# Reading a minibinder interface on a Nocardiopsis SH3 domain-containing protein

The target is an SH3 domain-containing protein from Nocardiopsis.

Target sequence: MRILQGAGAAACAAVLAMAPVQAAQAGEPVCEQVASARDSTGATLWIETCDPYAVRAGGENLAPGATVVLREAGKGMYLAEATVAEGEDWAVTEYWSGYVGYGEDRPYGHVATVDIGDGNELILRDF

Starting minibinder: MTDEEAAALIQEIADGSVYKENEDDDVVLYTDDDDEVVLSEDGFELDVNGATYYFKDGALYRKRA

The predicted pose of the binder on its target:
């Protein structure tokens, strides 16, 4: 679509490999990081929500092969994951928006995890 | 207790939330089944569903066996 108004919209999506920098355009969802955690080795993990409701998780300073996993709170239903590619040090999940249209039936929160080595995972909740 | 409940419990303790003290001055939480889960300030671990949840250096962690 030629309406690449703010032609940076696609580029902004491409640069979301690092800590979320909001590149909202007119009519774009408003996204914000609602939680974050940092391991002593520098690994980070964060959760971002957008309006209308969508959610994803990501992390930086991760080892290749580490997997960021996002689950809903309560029963722990799997929502999304992303694995750090070879040569990279970050991962970000796809947005999950399966609650759109559920209104008040949405779960109360989310839990993200990421492997940080030796069988240990960093855990983050947004509630 | 689910994995998510364990993580939430440990985070609330790390945030300074206090539920009760038992006869040994431990901070404790009582589950829906009236089980006593003992928490300590020196670094605490909960073993739930074959994993160990722990708090260290301001962050929450899980280690699977």
């Amino acid at each position: 679509m030629r309406i690449l108004q703010g032609a940076g919209a696609a580029a902004c999506a491409a640069v979301l490999a690092m800590a979320p920098v909001q590149a909202a355009q007119a009519g774009e969802p408003v996204c914000e990081q609602v939680a974050s955690a940092r391991d002593s080795t520098g690994a980070t993990l964060w959760i971002e929500t957008c309006d209308p409701y969508a959610v994803r998780a990501g992390g930086e300073n991760l080892a290749p092969g580490a997997t960021v996993v996002l689950r809903e709170a309560g029963k722990g239903m799997y929502l999304a994951e992303a694995t750090v590619a070879e040569g990279e040090d970050w991962a970000v999940t796809e947005y999950w928006s399966g609650y759109v249209g559920y209104g008040e039936d949405r779960p109360y929160g989310h839990v993200a995890t990421v492997d940080i080595g030796d069988g240990n995972e960093l855990i983050l909740r947004d509630f | 207790m689910t994995d998510e409940e364990a993580a939430a419990l440990i985070q609330e303790i790390a945030d300074g939330s206090v539920y009760k003290e038992n006869e040994d001055d431990d901070v404790v939480l009582y589950t829906d089944d009236d089980d006593e889960v003992v928490l300590s300030e020196d670094g605490f671990e909960l073993d739930v569903n074959g994993a160990t949840y722990y708090f260290k250096d301001g962050a929450l962690y899980r280690k699977r066996a």

Nothing here has been measured: all structures and effects on binding are computed predictions.

## The first helix and the loop after it

The first design makes the replacement Q11->S in the binder's first helix, where the glutamine lies against target R125. This yields a binder predicted to grip far more firmly than the starting one, and it becomes the reference, the design we build on and compare against. The serine has no stable partner, but the pose shifts: binder L9 now meets target I123 and R125, and binder E12 meets target A73. The shorter side chain probably lets the helix settle differently.

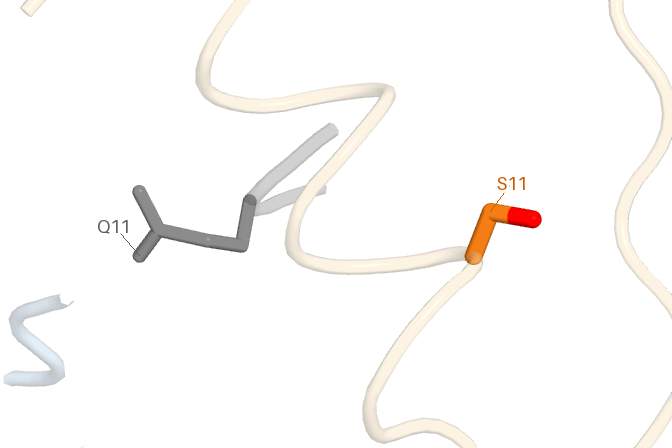
Q11->S, with the old binder laid onto the new pose, the old side chain gray and the new orange; target residues, blue elsewhere, are too distant to draw. These views use one predicted model apiece and draw its polar contacts as dashes; only those that persist from model to model count as bonds in the text.

Next comes I13->L + D47->E. Binder I13 rests on target V111 and I123, while D47, in the binder's fourth strand, makes no lasting contact. Predicted binding strength seems lower than for the reference. The leucine reaches only target I123, the glutamate finds no partner, and binder A14 loses its backbone hydrogen bond to target K75. The contacts point toward position 13, though this pair cannot separate the two replacements.

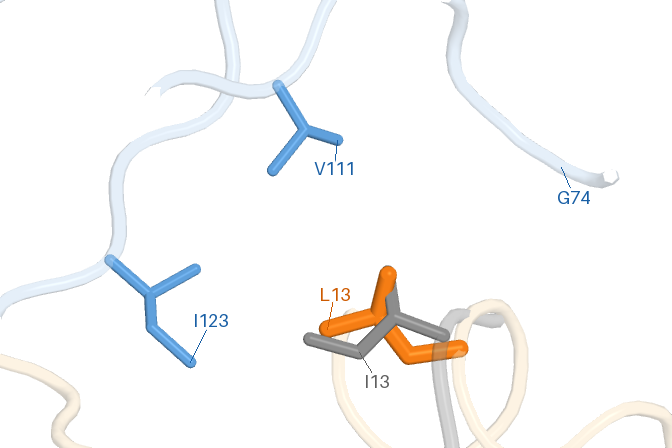
I13->L beside target G74, V111 and I123.

A14->L alters the loop residue that makes that backbone bond to target K75. The variant's modelled grip is looser than before. The leucine holds no consistent contact, and binder L9 comes away from target I123. Although the bond belongs to the backbone, a small side chain may be what allows the loop to make it.

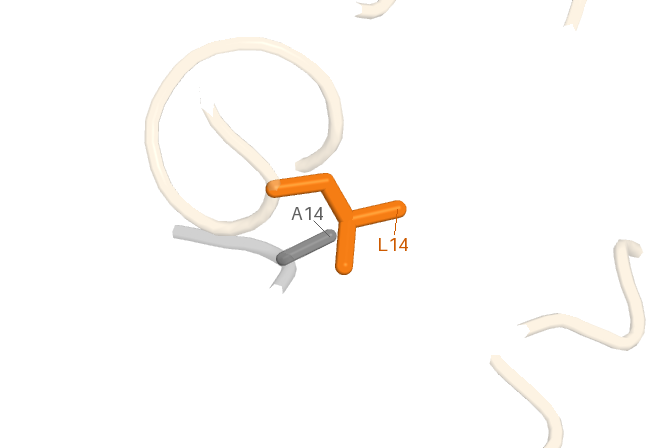
A14->L, with no target residue near enough to draw.

I13->Y puts an aromatic ring where isoleucine touches target V111 and I123. With it in place, the binder is predicted to underperform the reference by a wide margin. The tyrosine settles on nothing, the pose moves, binder L9 leaves target I123 and R125, and binder E12 leaves target A73. The ring is probably too bulky for this patch.

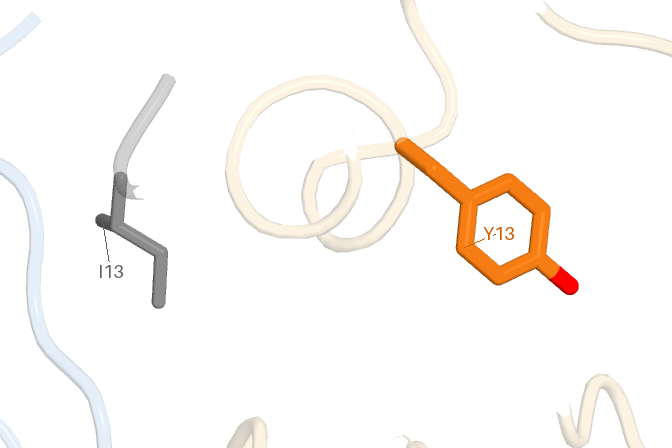
I13->Y, with the old binder laid onto the new pose and no target residue close enough to show.

Now I13->L is tried alone, again removing the isoleucine from target V111 and I123. Binding is expected to be poorer, so the leucine needs no help from D47->E to do harm. It keeps target I123 but misses V111. Binder L9, E12 and A14 lose contacts with target I123, R125 and K75 respectively, although binder D15 gains a salt bridge to that lysine. Since leucine and isoleucine are the same size, the position of the branch seems to matter.

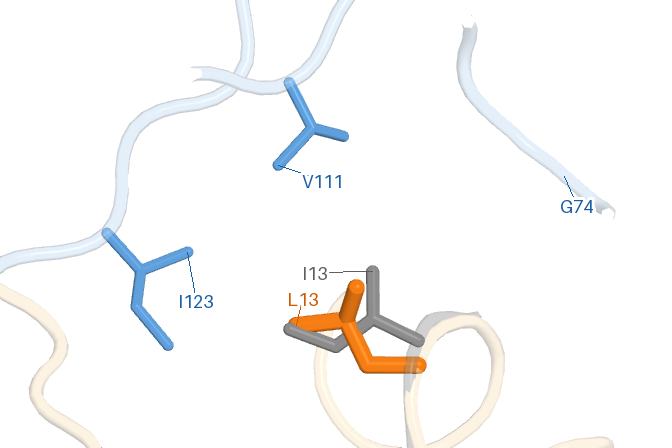
I13->L alone, with target G74, V111 and I123.

E12->S shortens a glutamate that lies against target A73, G74 and R125, hydrogen-bonding to the glycine's backbone and forming a salt bridge with the arginine. The variant is computed to be a far worse binder than the reference. Serine keeps none of these contacts, and the pose shifts. Binder D15 picks up target R125, but binder L9 leaves it, and both L9 and I13 lose target I123. The glutamate's reach and charge plausibly hold the helix in position.

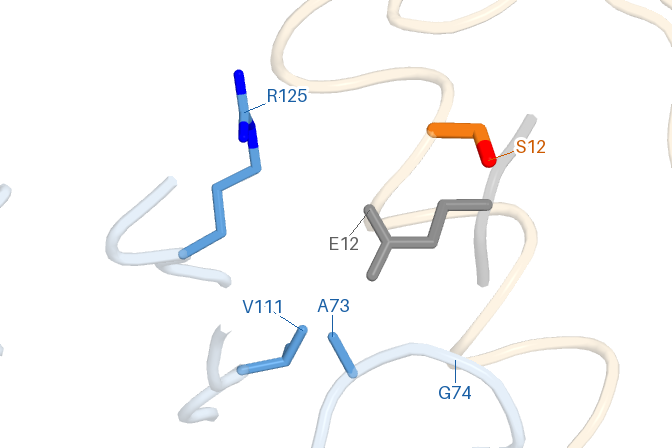
E12->S among target A73, G74, V111 and R125.

E12->S + R64->S removes the same glutamate along with an arginine in the binder's sixth strand that pairs with target E121. The resulting binder is predicted to grip much less firmly than the reference. Binder S12 only grazes target G74 and F127, S64 trades the salt bridge for a backbone bond to target G119, and A14 lets go of target K75. Given its effect alone, E12->S could account for the loss.

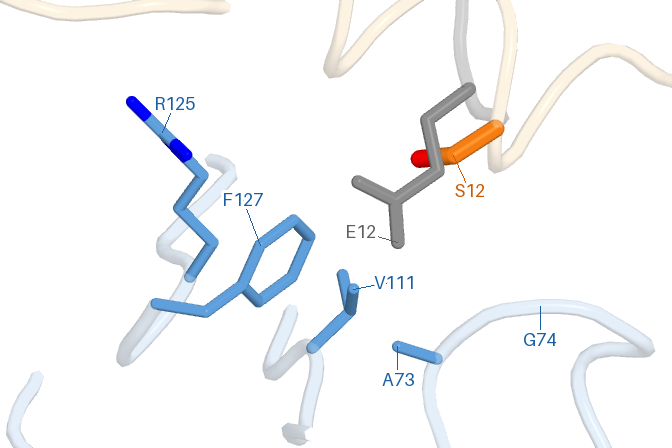
E12->S in the paired design, with target A73, G74, V111, R125 and F127.

## The sixth strand and the helix beside it

In S17->D + A59->L, the binder's loop serine has no regular target contact, and the alanine, in the sixth strand, just brushes target R38 and L122. Predicted binding strength seems higher than for the reference, so both replacements join S11 in a new reference.

Binder D17 remains unengaged, while L59 fits against target D39 and L122. The helix adjusts too: binder E5 takes over the salt bridge to target R125, while binder E12 leaves that arginine and target A73 and gains a backbone bond to target K75. Leucine filling space that alanine cannot reach is an attractive explanation, but neither replacement is tested alone.

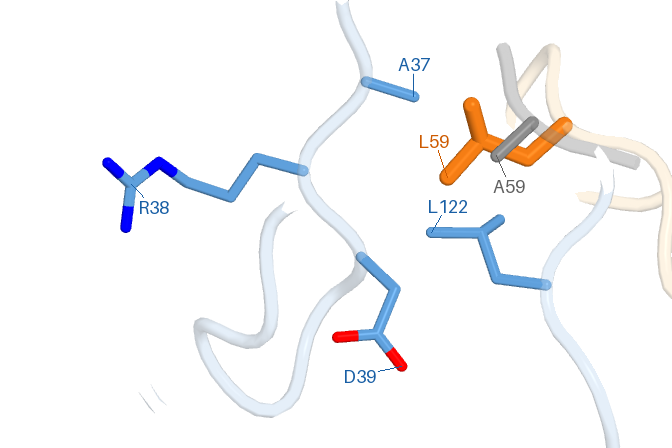
A59->L beside target A37, R38, D39 and L122.

L9->M + R62->K alters both helix and strand. Binder L9 leans on target I123 and R125; binder R62 touches target I123 and holds E121 through both a backbone bond and a salt bridge. The modelled grip is much looser than before. Methionine keeps only target R125, and lysine loses the salt bridge despite its positive charge. Binder E5, E12 and I13 also lose their links to target R125, K75 and V111. Either replacement could be responsible.

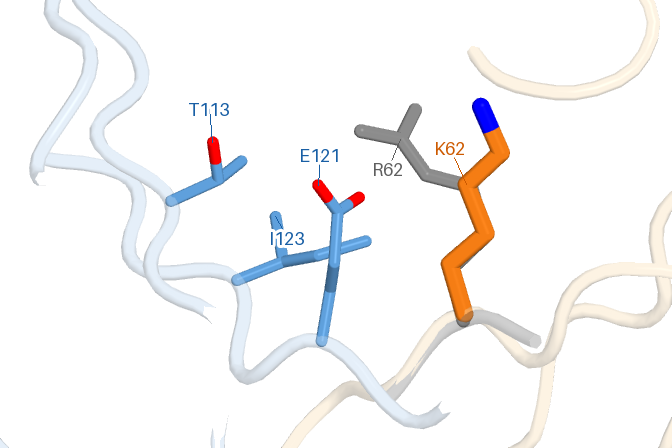
R62->K with target T113, E121 and I123.

L59->I + R62->K combines the same arginine replacement with a change to the leucine that covers target D39 and L122. With these in place, the binder is predicted to fall far short of the reference. Isoleucine reaches only target L122, and lysine again makes no salt bridge to target E121. Binder D15 pairs with target K75, but E5, L9 and E12 in the helix each lose a contact. Arginine's broad guanidinium group may reach the glutamate in a way that lysine's amine cannot, though the isoleucine may contribute too.

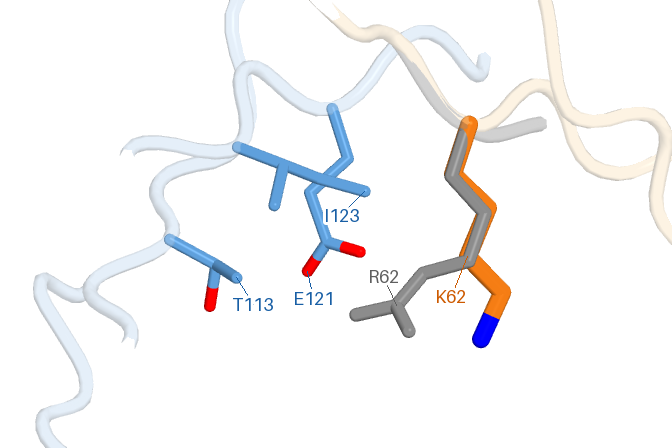
R62->K in this pairing, near target T113, E121 and I123.

## The binder's sheet and the helix face

T31->D places a negative charge in the binder's second strand, at a threonine with no persistent target contact. If this replacement is made, binding is expected to be poorer. The aspartate has no target partner either, and binder L9 slips off target I123. The contacts do not explain how this comes about.

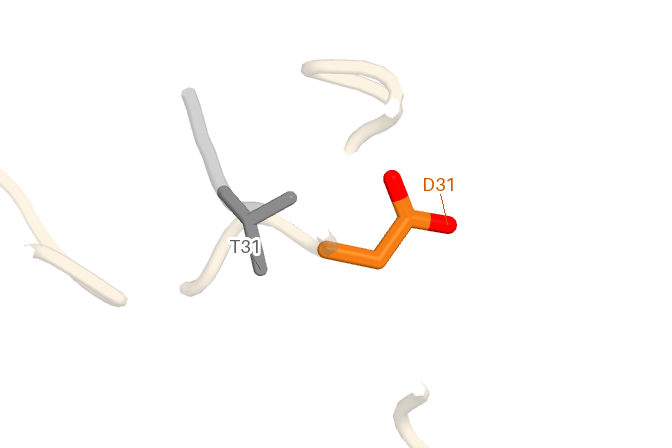
T31->D, with no target residue within drawing distance.

L9->W enlarges the helix residue that spans target I123 and R125. The variant is modelled as a far worse binder than the reference. Tryptophan lies on target R125 and F127 instead, and binder E5 loses its salt bridge to that arginine. An aromatic neighbour apparently does not compensate for leaving target I123, which methionine at this position also misses.

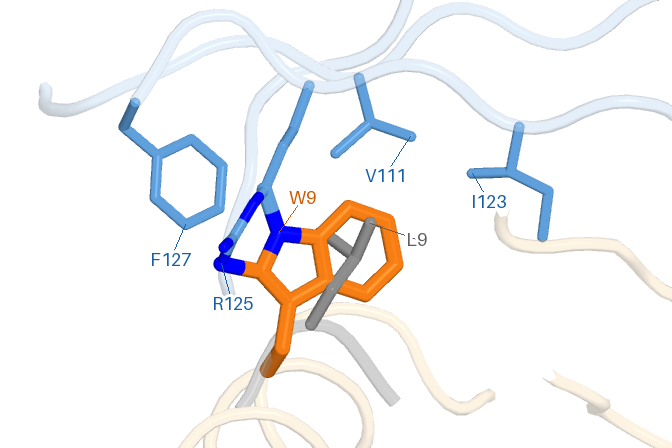
L9->W among target V111, I123, R125 and F127.

## Around the strand pairing

Y61->A + R64->Y replaces two residues of the sixth strand: a tyrosine spread across target D39, I116, E121 and L122, and an arginine paired with target E121. This yields a binder predicted to grip far less firmly than the reference. Its placement on the target is too uncertain for new contacts to be read. Losing the ring's broad surface is a plausible cause, but so is losing the arginine's charge.

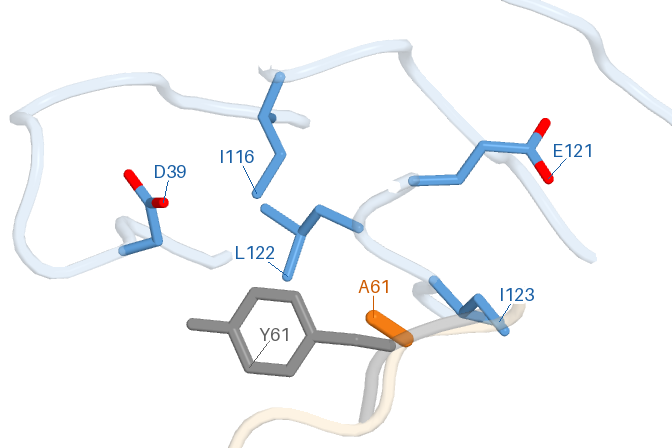
Y61->A, with the variant laid onto the earlier design's pose beside target D39, I116, E121, L122 and I123.

S11->Q + L60->T restores the original glutamine and makes the strand more polar. In the current reference, binder S11 has a backbone bond to target K75, while L60 both touches target I123 and pairs with its backbone. Predicted binding strength seems far lower than for the reference. Threonine keeps both contacts, and glutamine returns to target R125. Binder E4 and A7 now meet target V111 and I123, as binder E5 and L9 disengage. This looks like the first design undone, although a cost from threonine cannot be excluded.

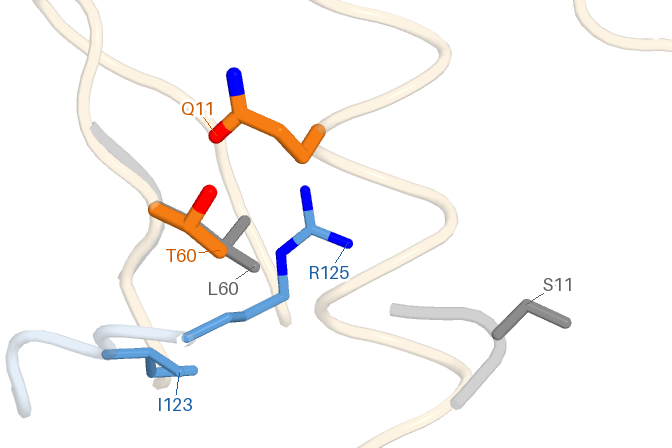
S11->Q + L60->T with target I123 and R125.

E12->Y + R62->H removes the glutamate that now hydrogen-bonds to target G74 and K75 and touches F127, together with an arginine bridging to target E121. The computed grip is much looser than before. Tyrosine rests on target A73 and F127 without those hydrogen bonds, histidine offers target E121 a hydrogen bond in place of the salt bridge, and binder I13 leaves target V111. Weaker polar contacts at either site could explain the result.

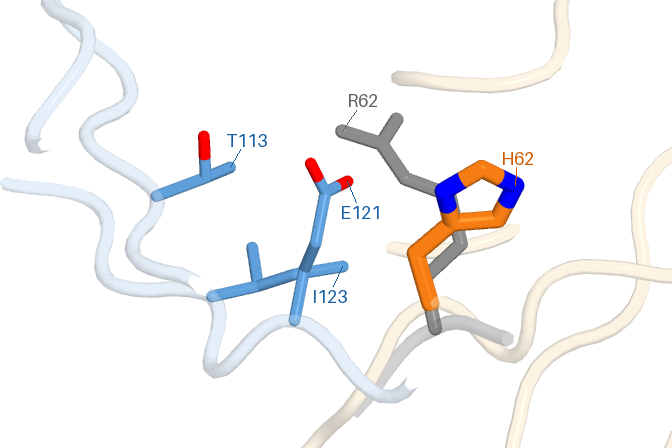
R62->H beside target T113, E121 and I123.

R62->T changes only the arginine that engages target E121 and I123. With threonine in place, the binder is predicted to underperform the reference heavily. The backbone pairing and the contact with target I123 survive, but the salt bridge goes, and binder E5, L9 and E12 lose their links to target R125, I123 and K75. Threonine generally suits a strand, so the loss suggests that the arginine side chain itself matters, perhaps also in steadying the helix against the target.

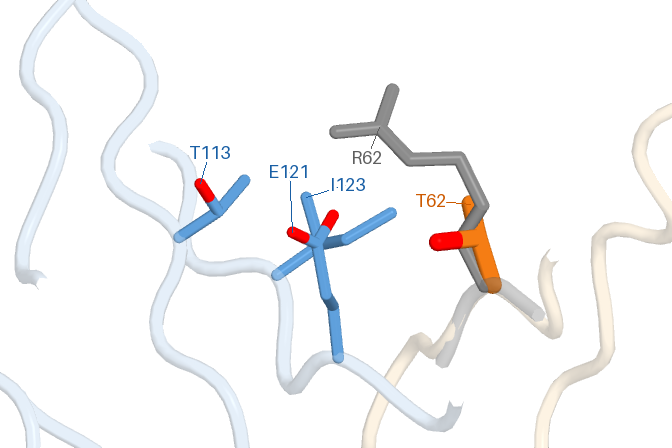
R62->T with target T113, E121 and I123.

I13->H + K63->M replaces the isoleucine on target V111 and I123 and a lysine lying against target N120. Binding is expected to be far poorer. Histidine merely skims target V111, and methionine hardly reaches target N120. Hydrogen bonds from binder E12 to target K75 and from binder Y54 to target N120 also disappear. A polar ring probably suits the hydrophobic patch poorly, though the methionine's share is unknown.

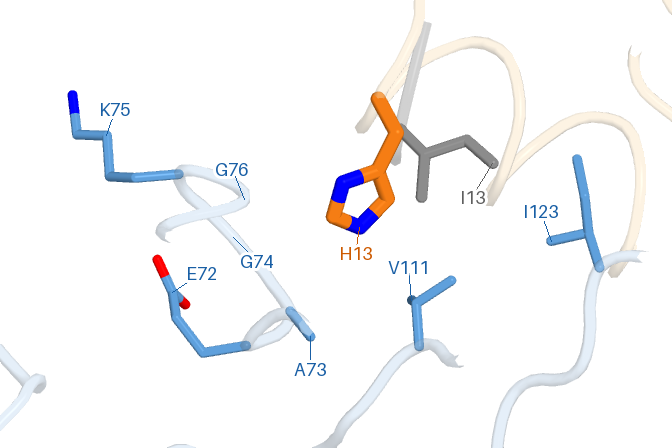
I13->H with target E72 through G76, V111 and I123.

R62->H + R64->N replaces both arginines that form salt bridges with target E121. The variant is predicted to be a far worse binder than the reference. Histidine preserves the strand pairing and hydrogen-bonds to the glutamate, and asparagine makes a backbone bond to target G119, but neither salt bridge remains. Binder E5, L9 and E12 each shed a contact as well. Hydrogen bonds appear to be a poor substitute for charge pairing here.

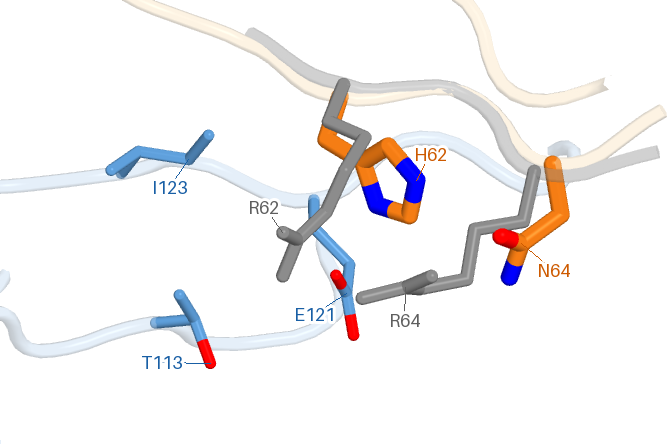
R62->H + R64->N near target T113, E121 and I123.

E5->K + Y61->F reverses the charge paired with target R125 and removes the hydroxyl from the ring on target D39, I116, E121 and L122. This yields a binder modelled as gripping much less firmly than the reference. Phenylalanine keeps the tyrosine's neighbours, whereas lysine finds no stable partner. Binder E12 returns to target R125 and releases target K75, while binder L9 and I13 lose target I123 and V111. Repulsion between lysine and the target arginine seems the likelier cause, but the hydroxyl is not tested separately.

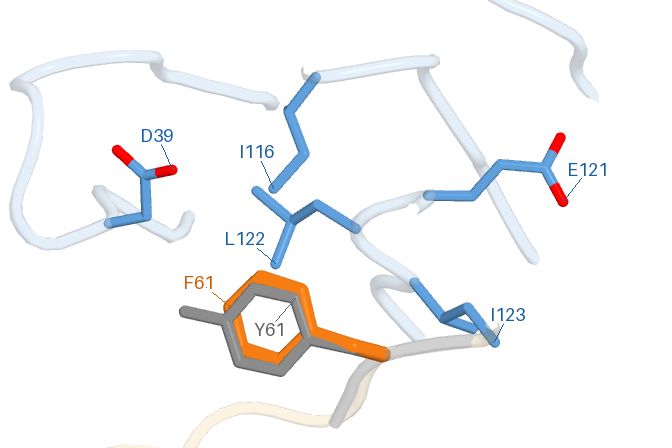
Y61->F among target D39, I116, E121, L122 and I123.

## The whole interface

The best design overall carries Q11->S + S17->D + A59->L. It is predicted to bind far better than the starting minibinder, and its interface is modelled with confidence.

Its sequence: MTDEEAAALISEIADGDVYKENEDDDVVLYTDDDDEVVLSEDGFELDVNGATYYFKDGLLYRKRA

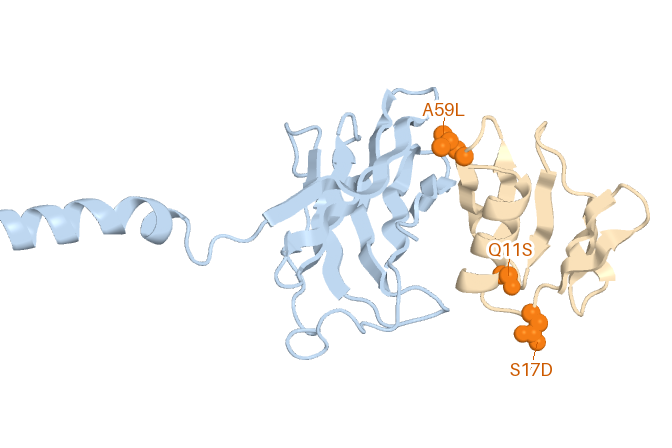
The whole final complex, with the target pale blue, the binder pale orange and side chains that differ from the start as orange spheres.

The predictions favor a binder that pairs a strand with the target's own, through backbone bonds from binder L60 and R62 to target I123 and E121. Position 62 wants arginine: threonine alone is very costly, and every design with lysine or histidine there also loses the salt bridge and fares poorly. Leucine at 59 against target D39 and L122, an aromatic ring at 61 and a second arginine at 64 complete the favored strand, though the evidence for these comes from paired replacements.

Alongside it, the predictions favor a helix presenting aliphatic side chains of the right shape, with leucine at 9 on target I123 and R125 and isoleucine at 13 on target V111 and I123. Glutamate at 12 holds the target loop at G74 and K75, and an acid at 5 probably helps by pairing with target R125. Small residues suit positions 11 and 14, here serine and alanine.

The things to avoid are rings at binder positions 9 and 13, extra bulk at 11 and 14, and loss of the charged side chains at 12 and 62. Even leucine for isoleucine at 13, or aspartate at 31 with no target contact of its own, weakens predicted binding.